The target is a type II toxin-antitoxin system RelE/ParE family toxin from Dongiaceae, possibly just one domain of it.

Target sequence: MQLIIAPAALKSLGLLPKKDALALLAKLEEVAADPFGSHPWATRLQGSRGYRWRHGSWRAIYRIDTVERTVVVEAVGNRKEIYR

Starting antibody Fv, numbered sequentially along each chain: VH: DVQLQESGPSLVKPSQTLSLTCSVTGDSITSDFWSWIRKFPGNRLEYMGYVSYSGKTRYNPSLKSRISITRDTSKNQYYLDLNSVTTEDTATYYCANLGLVYWGQGTLVTVSA VL: DIVLTQSPATLSVTPGNSVSLSCRASQSIHSNLHWYQQKSHESPRLLIKYASERMSGIPSRFRGRGRGTRFRLSINSVETEDFGMYFCQQVDQGPLTFGGGTKLEIK

The predicted pose of the binder on its target:
């Protein structure tokens, strides 16, 4: 599947330490390659089909679309700020 | 315009292996995940499994010991093998992409002595 | 496995009237539900992805809604080409499963 990064998430990724941004992207590529596999670092968002990735204090919000063959990263940021 | 077409025998004897081919045109099989679905008499649908663009497979656990999905990227085809069939495997078999946007026309396979 | 229960099994309707088809999941599947139409002698056709997202080319009289365990497909002002089988499918987790279907037929 293809990774799609929303403009706001792309801007936020540029503000993360490079190592953390690369770790985030690597995990999302695992989801793209195996969307129905086990991803223990990801949890479901309440009330939506989206997921939360966790790495230290960093969070990413993403969703999967098997019809469009995409993983869409909608937000990236600190855990206290991303849920807003 | 992506097109899928199933081919293979319409009659298979119990205990034999059911083998089907899906030919894909209009797109490379390396660009998507590819599935087999079957529809039993009485209109019940079962998702059998898929092969990913990298060749990784995931199967319905009810079929895991009997099912194999493989592909040949040079022929742009993927395949279903279902071992040790019984009359309960009589169904219309469809190939489709993972998102189930593109479907073959379906092929009826009857398992009978 | 996640069981999807569709009701009613058969729904008879006069063209021009509106209907609602139900799909209930045995556990939460969030919004990870697709709706398909299958007419006689045809392959299934994807109508609505992810509970409410209508596919390109599907008439606006088709609307999906729901989340969690309860989902509905509504068809406003049923047309003669709408008769056939309707299936829901969950895409929340493997194995992917289908509902038993609802037959929409002319009254």
């Amino acid at each position: 599947m293809q990774l799609i990064i929303a403009p706001a998430a792309l801007k936020s990724l540029g503000l993360l330490p490079k190592k953390d941004a690369l770790a985030l992207l690597a995990k999302l590529e695992e989801v793209a390659a195996d969307p129905f596999g086990s991803h223990p670092w990801a949890t479901r968002l309440q009330g939506s089909r989206g997921y939360r990735w966790r790495h230290g204090s960093w969070r990413a919000i993403y969703r999967i679309d098997t019809v469009e063959r995409t993983v869409v990263v909608e937000a990236v940021g600190n855990r206290k700020e991303i849920y807003r | 315009d992506v097109q899928l077409q199933e081919s293979g025998p319409s009659l298979v004897k119990p205990s034999q292996t059911l083998s089907l081919t899906c030919s894909v045109t209009g797109d490379s099989i390396t660009s998507d995940f590819w599935s087999w679905i079957r529809k039993f008499p009485g209109n019940r649908l079962e998702y059998m499994g898929y092969v990913s663009y990298s060749g990784k497979t995931r199967y319905n656990p009810s079929l895991k010991s009997r099912i194999s999905i493989t592909r040949d990227t040079s022929k742009n085809q993927y395949y279903l093998d279902l071992n040790s069939v019984t009359t309960e495997d009589t169904a219309t078999y469809y190939c489709a992409n993972l998102g189930l946007v593109y479907w073959g026309q379906g092929t009826l396979v009857t398992v009978s002595a | 496995d996640i069981v999807l229960t569709q009701s009613p099994a058969t729904l008879s309707v006069t063209p021009g009237n509106s209907v609602s088809l139900s799909c209930r999941a045995s556990q939460s599947i969030h919004s990870n539900l697709h709706w398909y139409q299958q007419k006689s002698h045809e392959s299934p056709r994807l109508l609505i992805k992810y509970a409410s997202e209508r596919m390109s080319g599907i008439p606006s009289r088709f609307r999906g809604r729901g989340r969690g365990t309860r989902f509905r497909l509504s068809i406003n002002s049923v047309e003669t080409e709408d008769f056939g089988m309707y299936f829901c499918q969950q895409v929340d987790q493997g194995p992917l499963t289908f509902g038993g279907g609802t037959k929409l037929e002319i009254k």

Every structure and binding effect described here is computed, and none is measured.

## Heavy G99A, light Y50N

Heavy G99 in CDR-H3 grazes target T66 and V67. Light Y50 in CDR-L2 lies against target R49 and D65, and hydrogen-bonds to T66 and the backbones of I64 and T66. For this variant, we'd expect binding to be far weaker than the parent sequence's. No reliable bound arrangement emerges. Asparagine probably cannot match tyrosine's reach, and alanine may crowd the loop, but the effects are inseparable here.

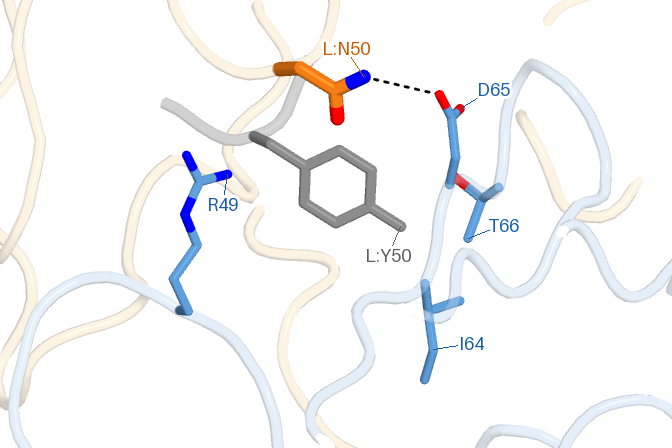
Light Y50N beside target R49, I64, D65 and T66, with the old side chain gray, the new one orange and the target's residues blue. Only one of the repeated predictions is pictured each time, with dashes for its possible hydrogen bonds; the text follows the consensus of the predictions, so the two can differ.

## Heavy D32T, Y53H, G99S

Heavy D32 in CDR-H1 forms a salt bridge with target R69, heavy Y53 in CDR-H2 rests on target A33, and heavy G99 skirts target T66 and V67. The prediction suggests much poorer binding. The model cannot place this variant with confidence. Losing the charge or the glycine could each contribute.

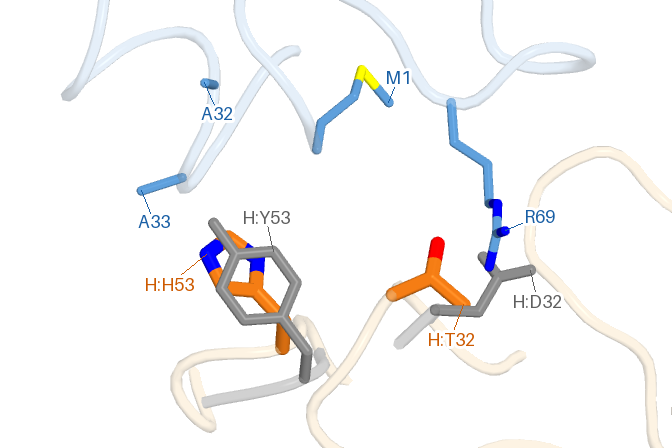
Heavy Y53H and D32T with target M1, A32, A33 and R69.

## Light H30Y

Light H30 in CDR-L1 hydrogen-bonds to target R44 and lies against R44, S48 and R49. The predicted result is an improvement, and this variant becomes the parent sequence. Tyrosine covers the same residues without the hydrogen bond, and heavy F33 gains contact with target M1. A broader ring plausibly suits the long, flat-tipped arginine side chains.

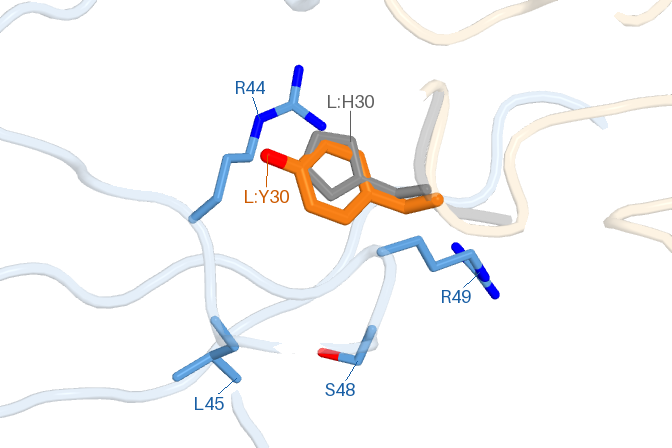
Light H30Y among target R44, L45, S48 and R49.

## Light S31D

Light S31 in CDR-L1 only brushes target R49. The variant's modelled binding parallels that of the parent sequence, which stays. Aspartate meets R49 in a salt bridge, but the attraction may only repay the cost of stripping water from both charges.

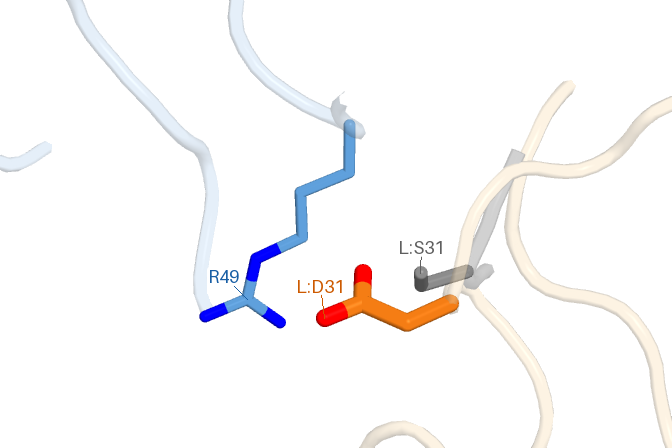
Light S31D next to target R49.

## Light S31V, L96V

Light S31 is at the edge of target R49, while light L96 in CDR-L3 presses on target F36. Predicted affinity worsens sharply. No dependable complex is obtained. The shorter valine at light 96 may leave F36 poorly covered, though the other swap could share responsibility.

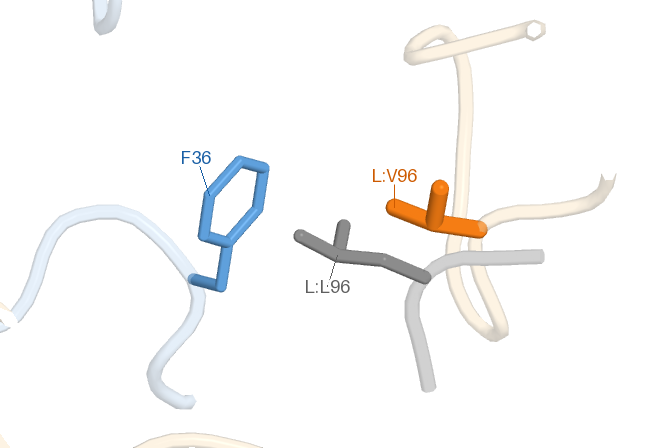
Light L96V beside target F36.

## Light Y50L

This swap alone replaces the tyrosine that bonds to target I64 and T66 and leans on R49 and D65. We'd expect weaker binding than the parent sequence's. Leucine merely skims target R63, I64 and D65. Light H34 picks up a hydrogen bond to target T66, but light N32 loses target R49. Greasy bulk apparently cannot replace a ring with a bonding hydroxyl.

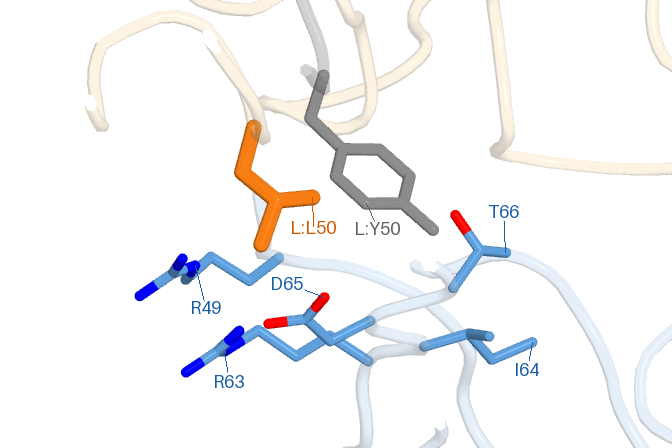
Light Y50L with target R49, R63, I64, D65 and T66.

## Heavy S54N

Heavy S54 in CDR-H2 has no lasting contact with the target. The calculation suggests essentially unchanged binding, and the swap is not kept. Asparagine just reaches target A33, probably too lightly to matter.

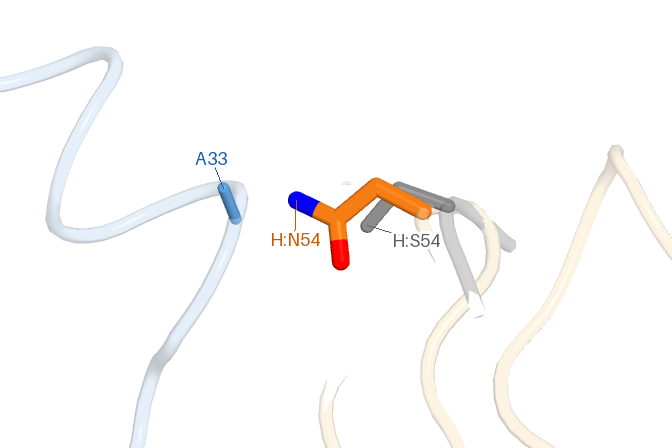
Heavy S54N near target A33.

## Heavy L98F

Heavy L98 in CDR-H3 sits against target F36 and T66. In prediction this is a neutral change, so leucine stays. Phenylalanine keeps those contacts and adds target P35. The site seems to accept either large hydrophobic side chain without rewarding the extra size.

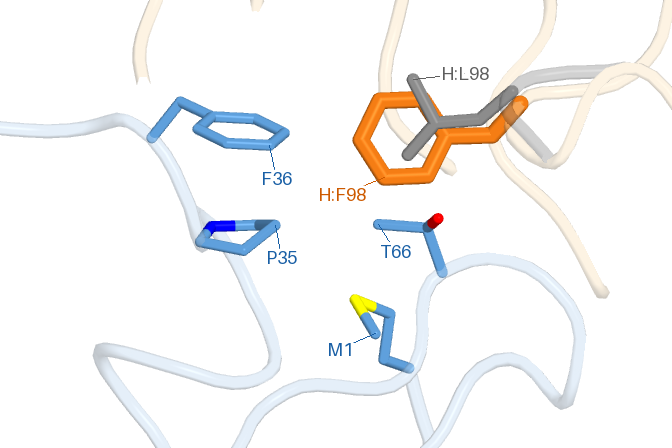
Heavy L98F with target M1, P35, F36 and T66.

## Heavy Y53S, light S31D

Heavy Y53 lies on target A33, and light S31 grazes target R49. Computed binding matches the parent sequence's, and neither swap is retained. Heavy S53 makes no stable contact, heavy F33 loses target M1, and light D31 touches target R49 without a salt bridge. Since light S31D alone is neutral, the ring at heavy 53 probably contributes little.

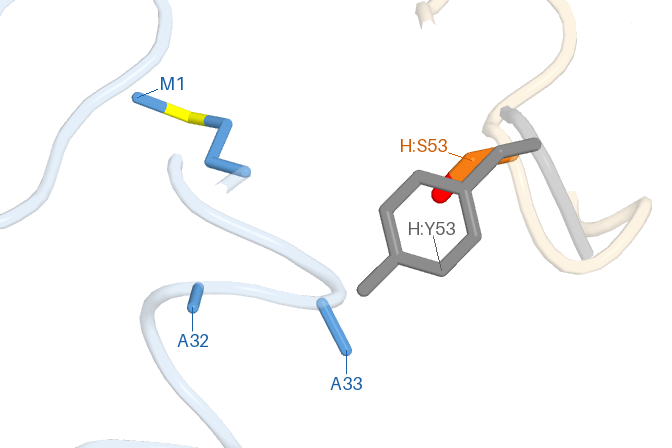
Heavy Y53S near target M1, A32 and A33.

## Light Y30I, K49H

Light Y30 covers target R44, S48 and R49. Light K49, a framework residue, forms salt bridges with target D65 and E68 and touches V67. Predicted affinity worsens. The variant's position on the target is uncertain. Isoleucine lacks a flat face, and histidine is shorter than lysine and mostly uncharged, so either loss may matter.

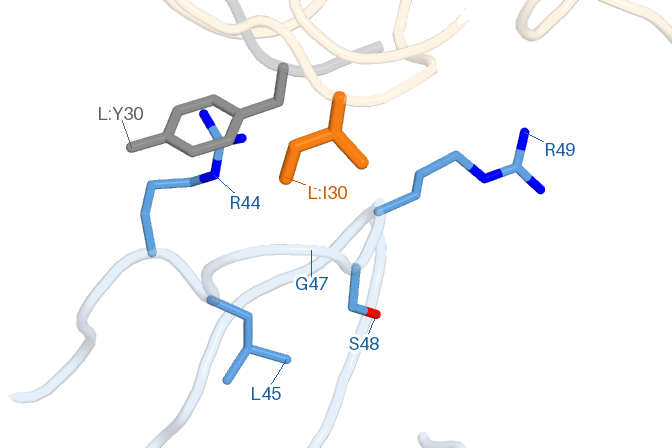
Light Y30I with target R44, L45, G47, S48 and R49.

## Heavy S31N, light Y50P

Heavy S31 in CDR-H1 makes a backbone hydrogen bond to target R69, and light Y50 engages target R49 and I64 through T66. We'd expect this variant to bind more weakly than the parent sequence. Heavy N31 preserves the bond, but light P50 has no steady contact. Light Y30 loses target R49, and light H34 and L46 lose target V67, which heavy V101 now touches. Proline is the likelier cause, in line with the leucine result.

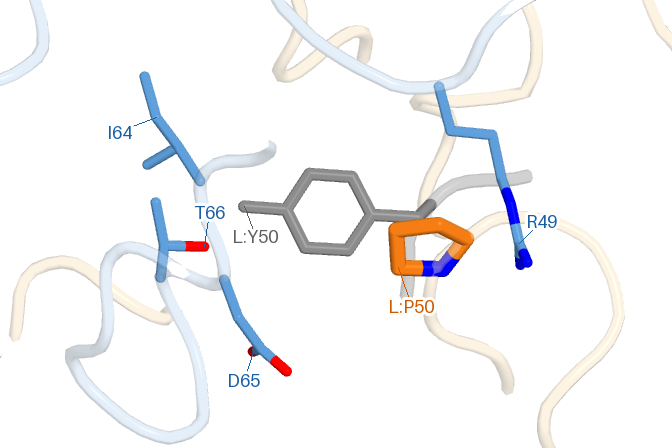
Light Y50P with target R49, I64, D65 and T66.

## Heavy Y53Q, light G94A

Heavy Y53 rests against target A33, and light G94 in CDR-L3 brushes target F36. Modelling suggests better binding, and both swaps enter the parent sequence. Heavy Q53 hydrogen-bonds to the backbone of target M1, while light A94 still only brushes F36. Heavy Y50 gains a hydrogen bond to target D34, and light H34 loses target V67. Glutamine's flexible amide offers one explanation, but alanine could also steady its loop.

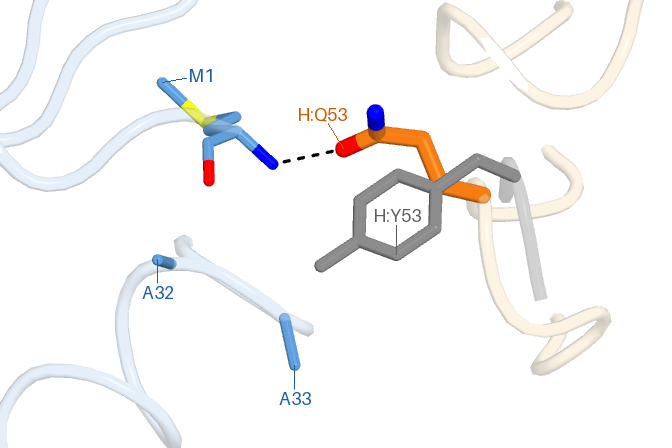
Heavy Y53Q beside target M1, A32 and A33.

## Heavy G99N

Heavy G99, in faint contact with target T66 and V67, is now swapped on its own. The prediction is a large setback. Asparagine lies against both residues and hydrogen-bonds to their backbones, while heavy S31 loses its bond to target R69. The new contacts do not explain the outcome. The loop may need glycine's small size or backbone freedom, which would also fit the variants carrying alanine and serine.

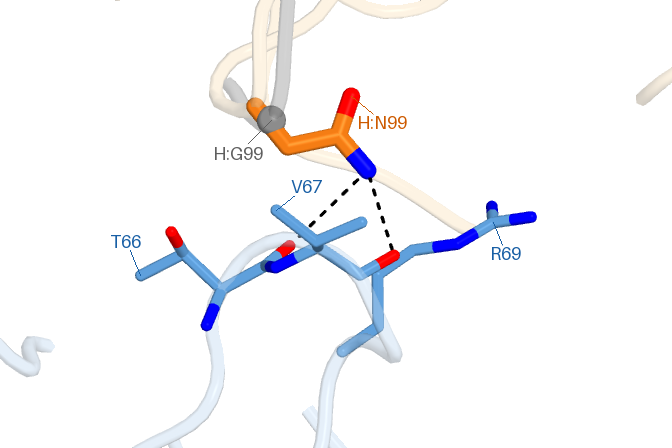
Heavy G99N with target T66, V67 and R69.

## Heavy F33I, L98T, light N32W

Heavy F33 in CDR-H1 contacts target M1 and P35, heavy L98 contacts target F36 and T66, and light N32 in CDR-L1 contacts target R49. In predicted binding, the variant underperforms the parent sequence by a wide margin. Heavy I33 keeps only P35, heavy T98 keeps only F36, and light W32 adds target Y51. Heavy S31 shifts from target R69 to M1, heavy R58 loses target F36, and light Y30 loses target S48. Thinner hydrophobic cover or crowding by tryptophan could be responsible.

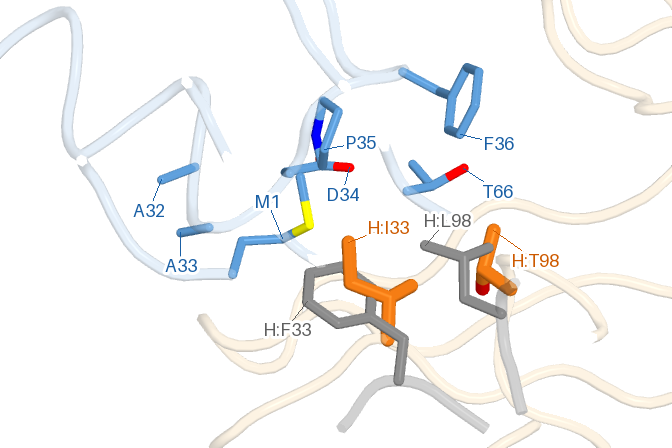
Heavy F33I and L98T with target M1, A32 through F36, and T66.

## Heavy Q53Y, light Y30H

Both swaps restore starting residues. Heavy Q53 bonds to the target M1 backbone, and light Y30 spans target R44, S48 and R49. Computed affinity worsens. Heavy Y53 loses the bond and only skims target M1, A32 and A33, while light H30 touches the same residues as tyrosine. This fits the earlier predicted gains without separating the two positions.

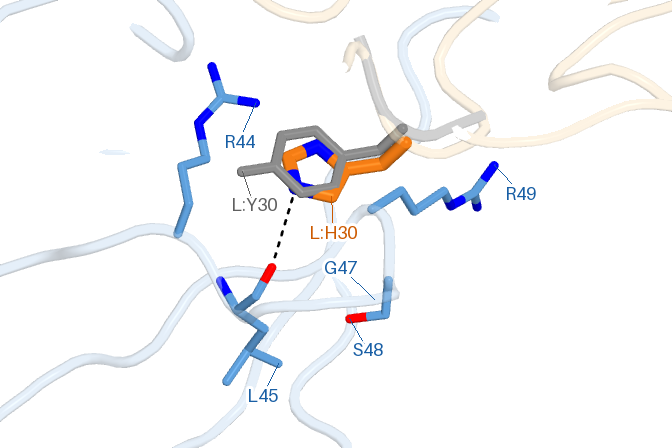
Light Y30H among target R44, L45, G47, S48 and R49.

## Heavy D32Y, Q53E, light S31D

Heavy D32 pairs with target R69, heavy Q53 bonds to the target M1 backbone, and light S31 grazes target R49. We'd expect binding on par with the parent sequence, which is retained. Heavy E53 keeps the bond, and light D31 rests on R49. Heavy Y32 still lies against R69, but the salt bridges from heavy positions 27 and 32 disappear. They may be dispensable, unless the other changes offset their loss.

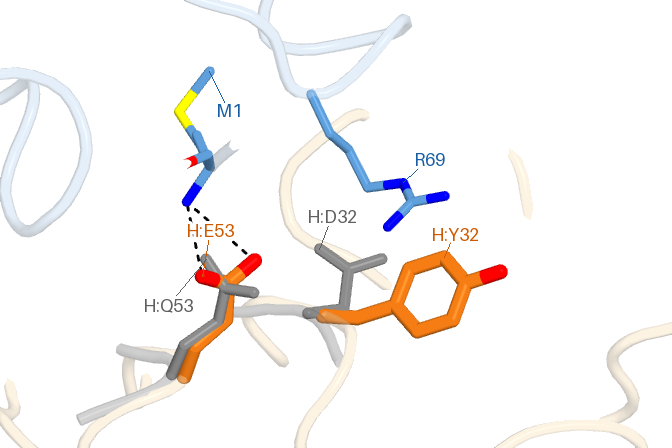
Heavy D32Y and Q53E with target M1 and R69.

## Heavy F33P, S52A, S54N

Heavy F33 leans on target M1 and P35. In CDR-H2, heavy S52 grazes target A33 and heavy S54 has no stable partner. The model suggests better binding, and all three swaps are carried forward. Heavy P33 touches the target only lightly, while heavy A52 and Y50 settle against target D34, N54 against A33, and Q53 against M1. Heavy S31 trades target R69 for a backbone bond with M1, and heavy R58 loses its salt bridge to target D34 and its packing with F36. Removing the ring may let CDR-H2 sit closer. Heavy S54N alone was neutral, so the gain probably needs at least one companion swap.

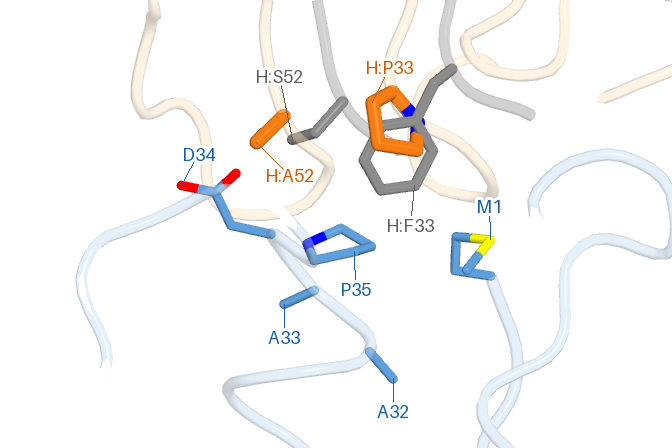
Heavy F33P and S52A with target M1, A32, A33, D34 and P35.

## Heavy Y50N

Heavy Y50 in CDR-H2 hydrogen-bonds to target D34 and lies against D34 and F36. The predicted effect is a setback, so tyrosine stays. Asparagine makes no lasting contact, probably because it is too short. Heavy R58 regains its salt bridge with target D34, which apparently does not compensate.

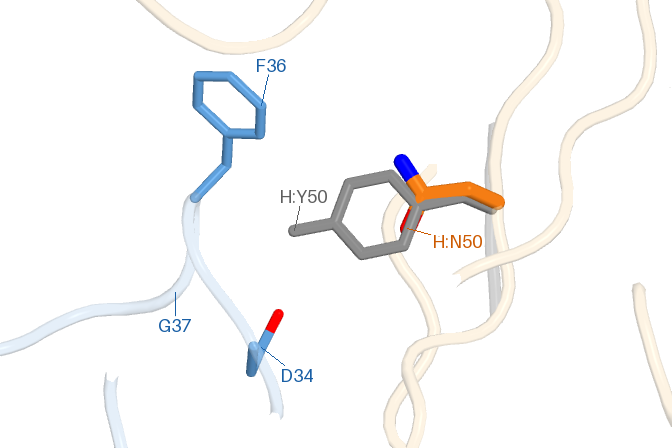
Heavy Y50N with target D34, F36 and G37.

## What the predictions favor

The best design carries heavy F33P, S52A, Y53Q and S54N with light H30Y and G94A. It is predicted to bind far better than the starting design, with moderate confidence in the modelled interface.

Final sequence: VH: DVQLQESGPSLVKPSQTLSLTCSVTGDSITSDPWSWIRKFPGNRLEYMGYVAQNGKTRYNPSLKSRISITRDTSKNQYYLDLNSVTTEDTATYYCANLGLVYWGQGTLVTVSA VL: DIVLTQSPATLSVTPGNSVSLSCRASQSIYSNLHWYQQKSHESPRLLIKYASERMSGIPSRFRGRGRGTRFRLSINSVETEDFGMYFCQQVDQAPLTFGGGTKLEIK

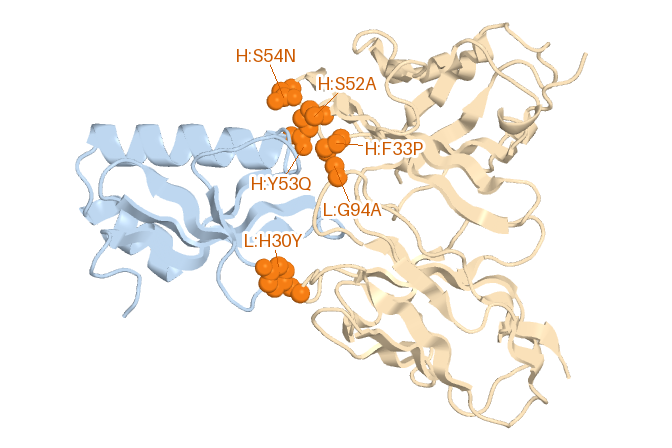
The whole final complex, with the target pale blue, the binder pale orange and side chains that differ from the start as orange spheres.

Single swaps give the clearest guidance. The predictions favor tyrosine at light 30 against target R44 and R49, at light 50 for bonding to target I64 and T66, and at heavy 50 against target D34 and F36. They also favor glycine at heavy 99, beside target T66 and V67, and accept leucine or phenylalanine at heavy 98, on target F36.

Combined swaps give more tentative support to leucine at light 96 on target F36, lysine at light 49 facing target D65 and E68, and a hydrogen-bonding side chain such as glutamine at heavy 53 near target M1. Heavy P33, A52 and N54 are favored as a set around target A33 and D34.

Avoid shortening the tyrosines at either position 50 or adding a side chain at heavy 99. Extra contacts are not enough in themselves: neither a salt bridge to target R49 nor a larger ring on target P35 improves predicted binding.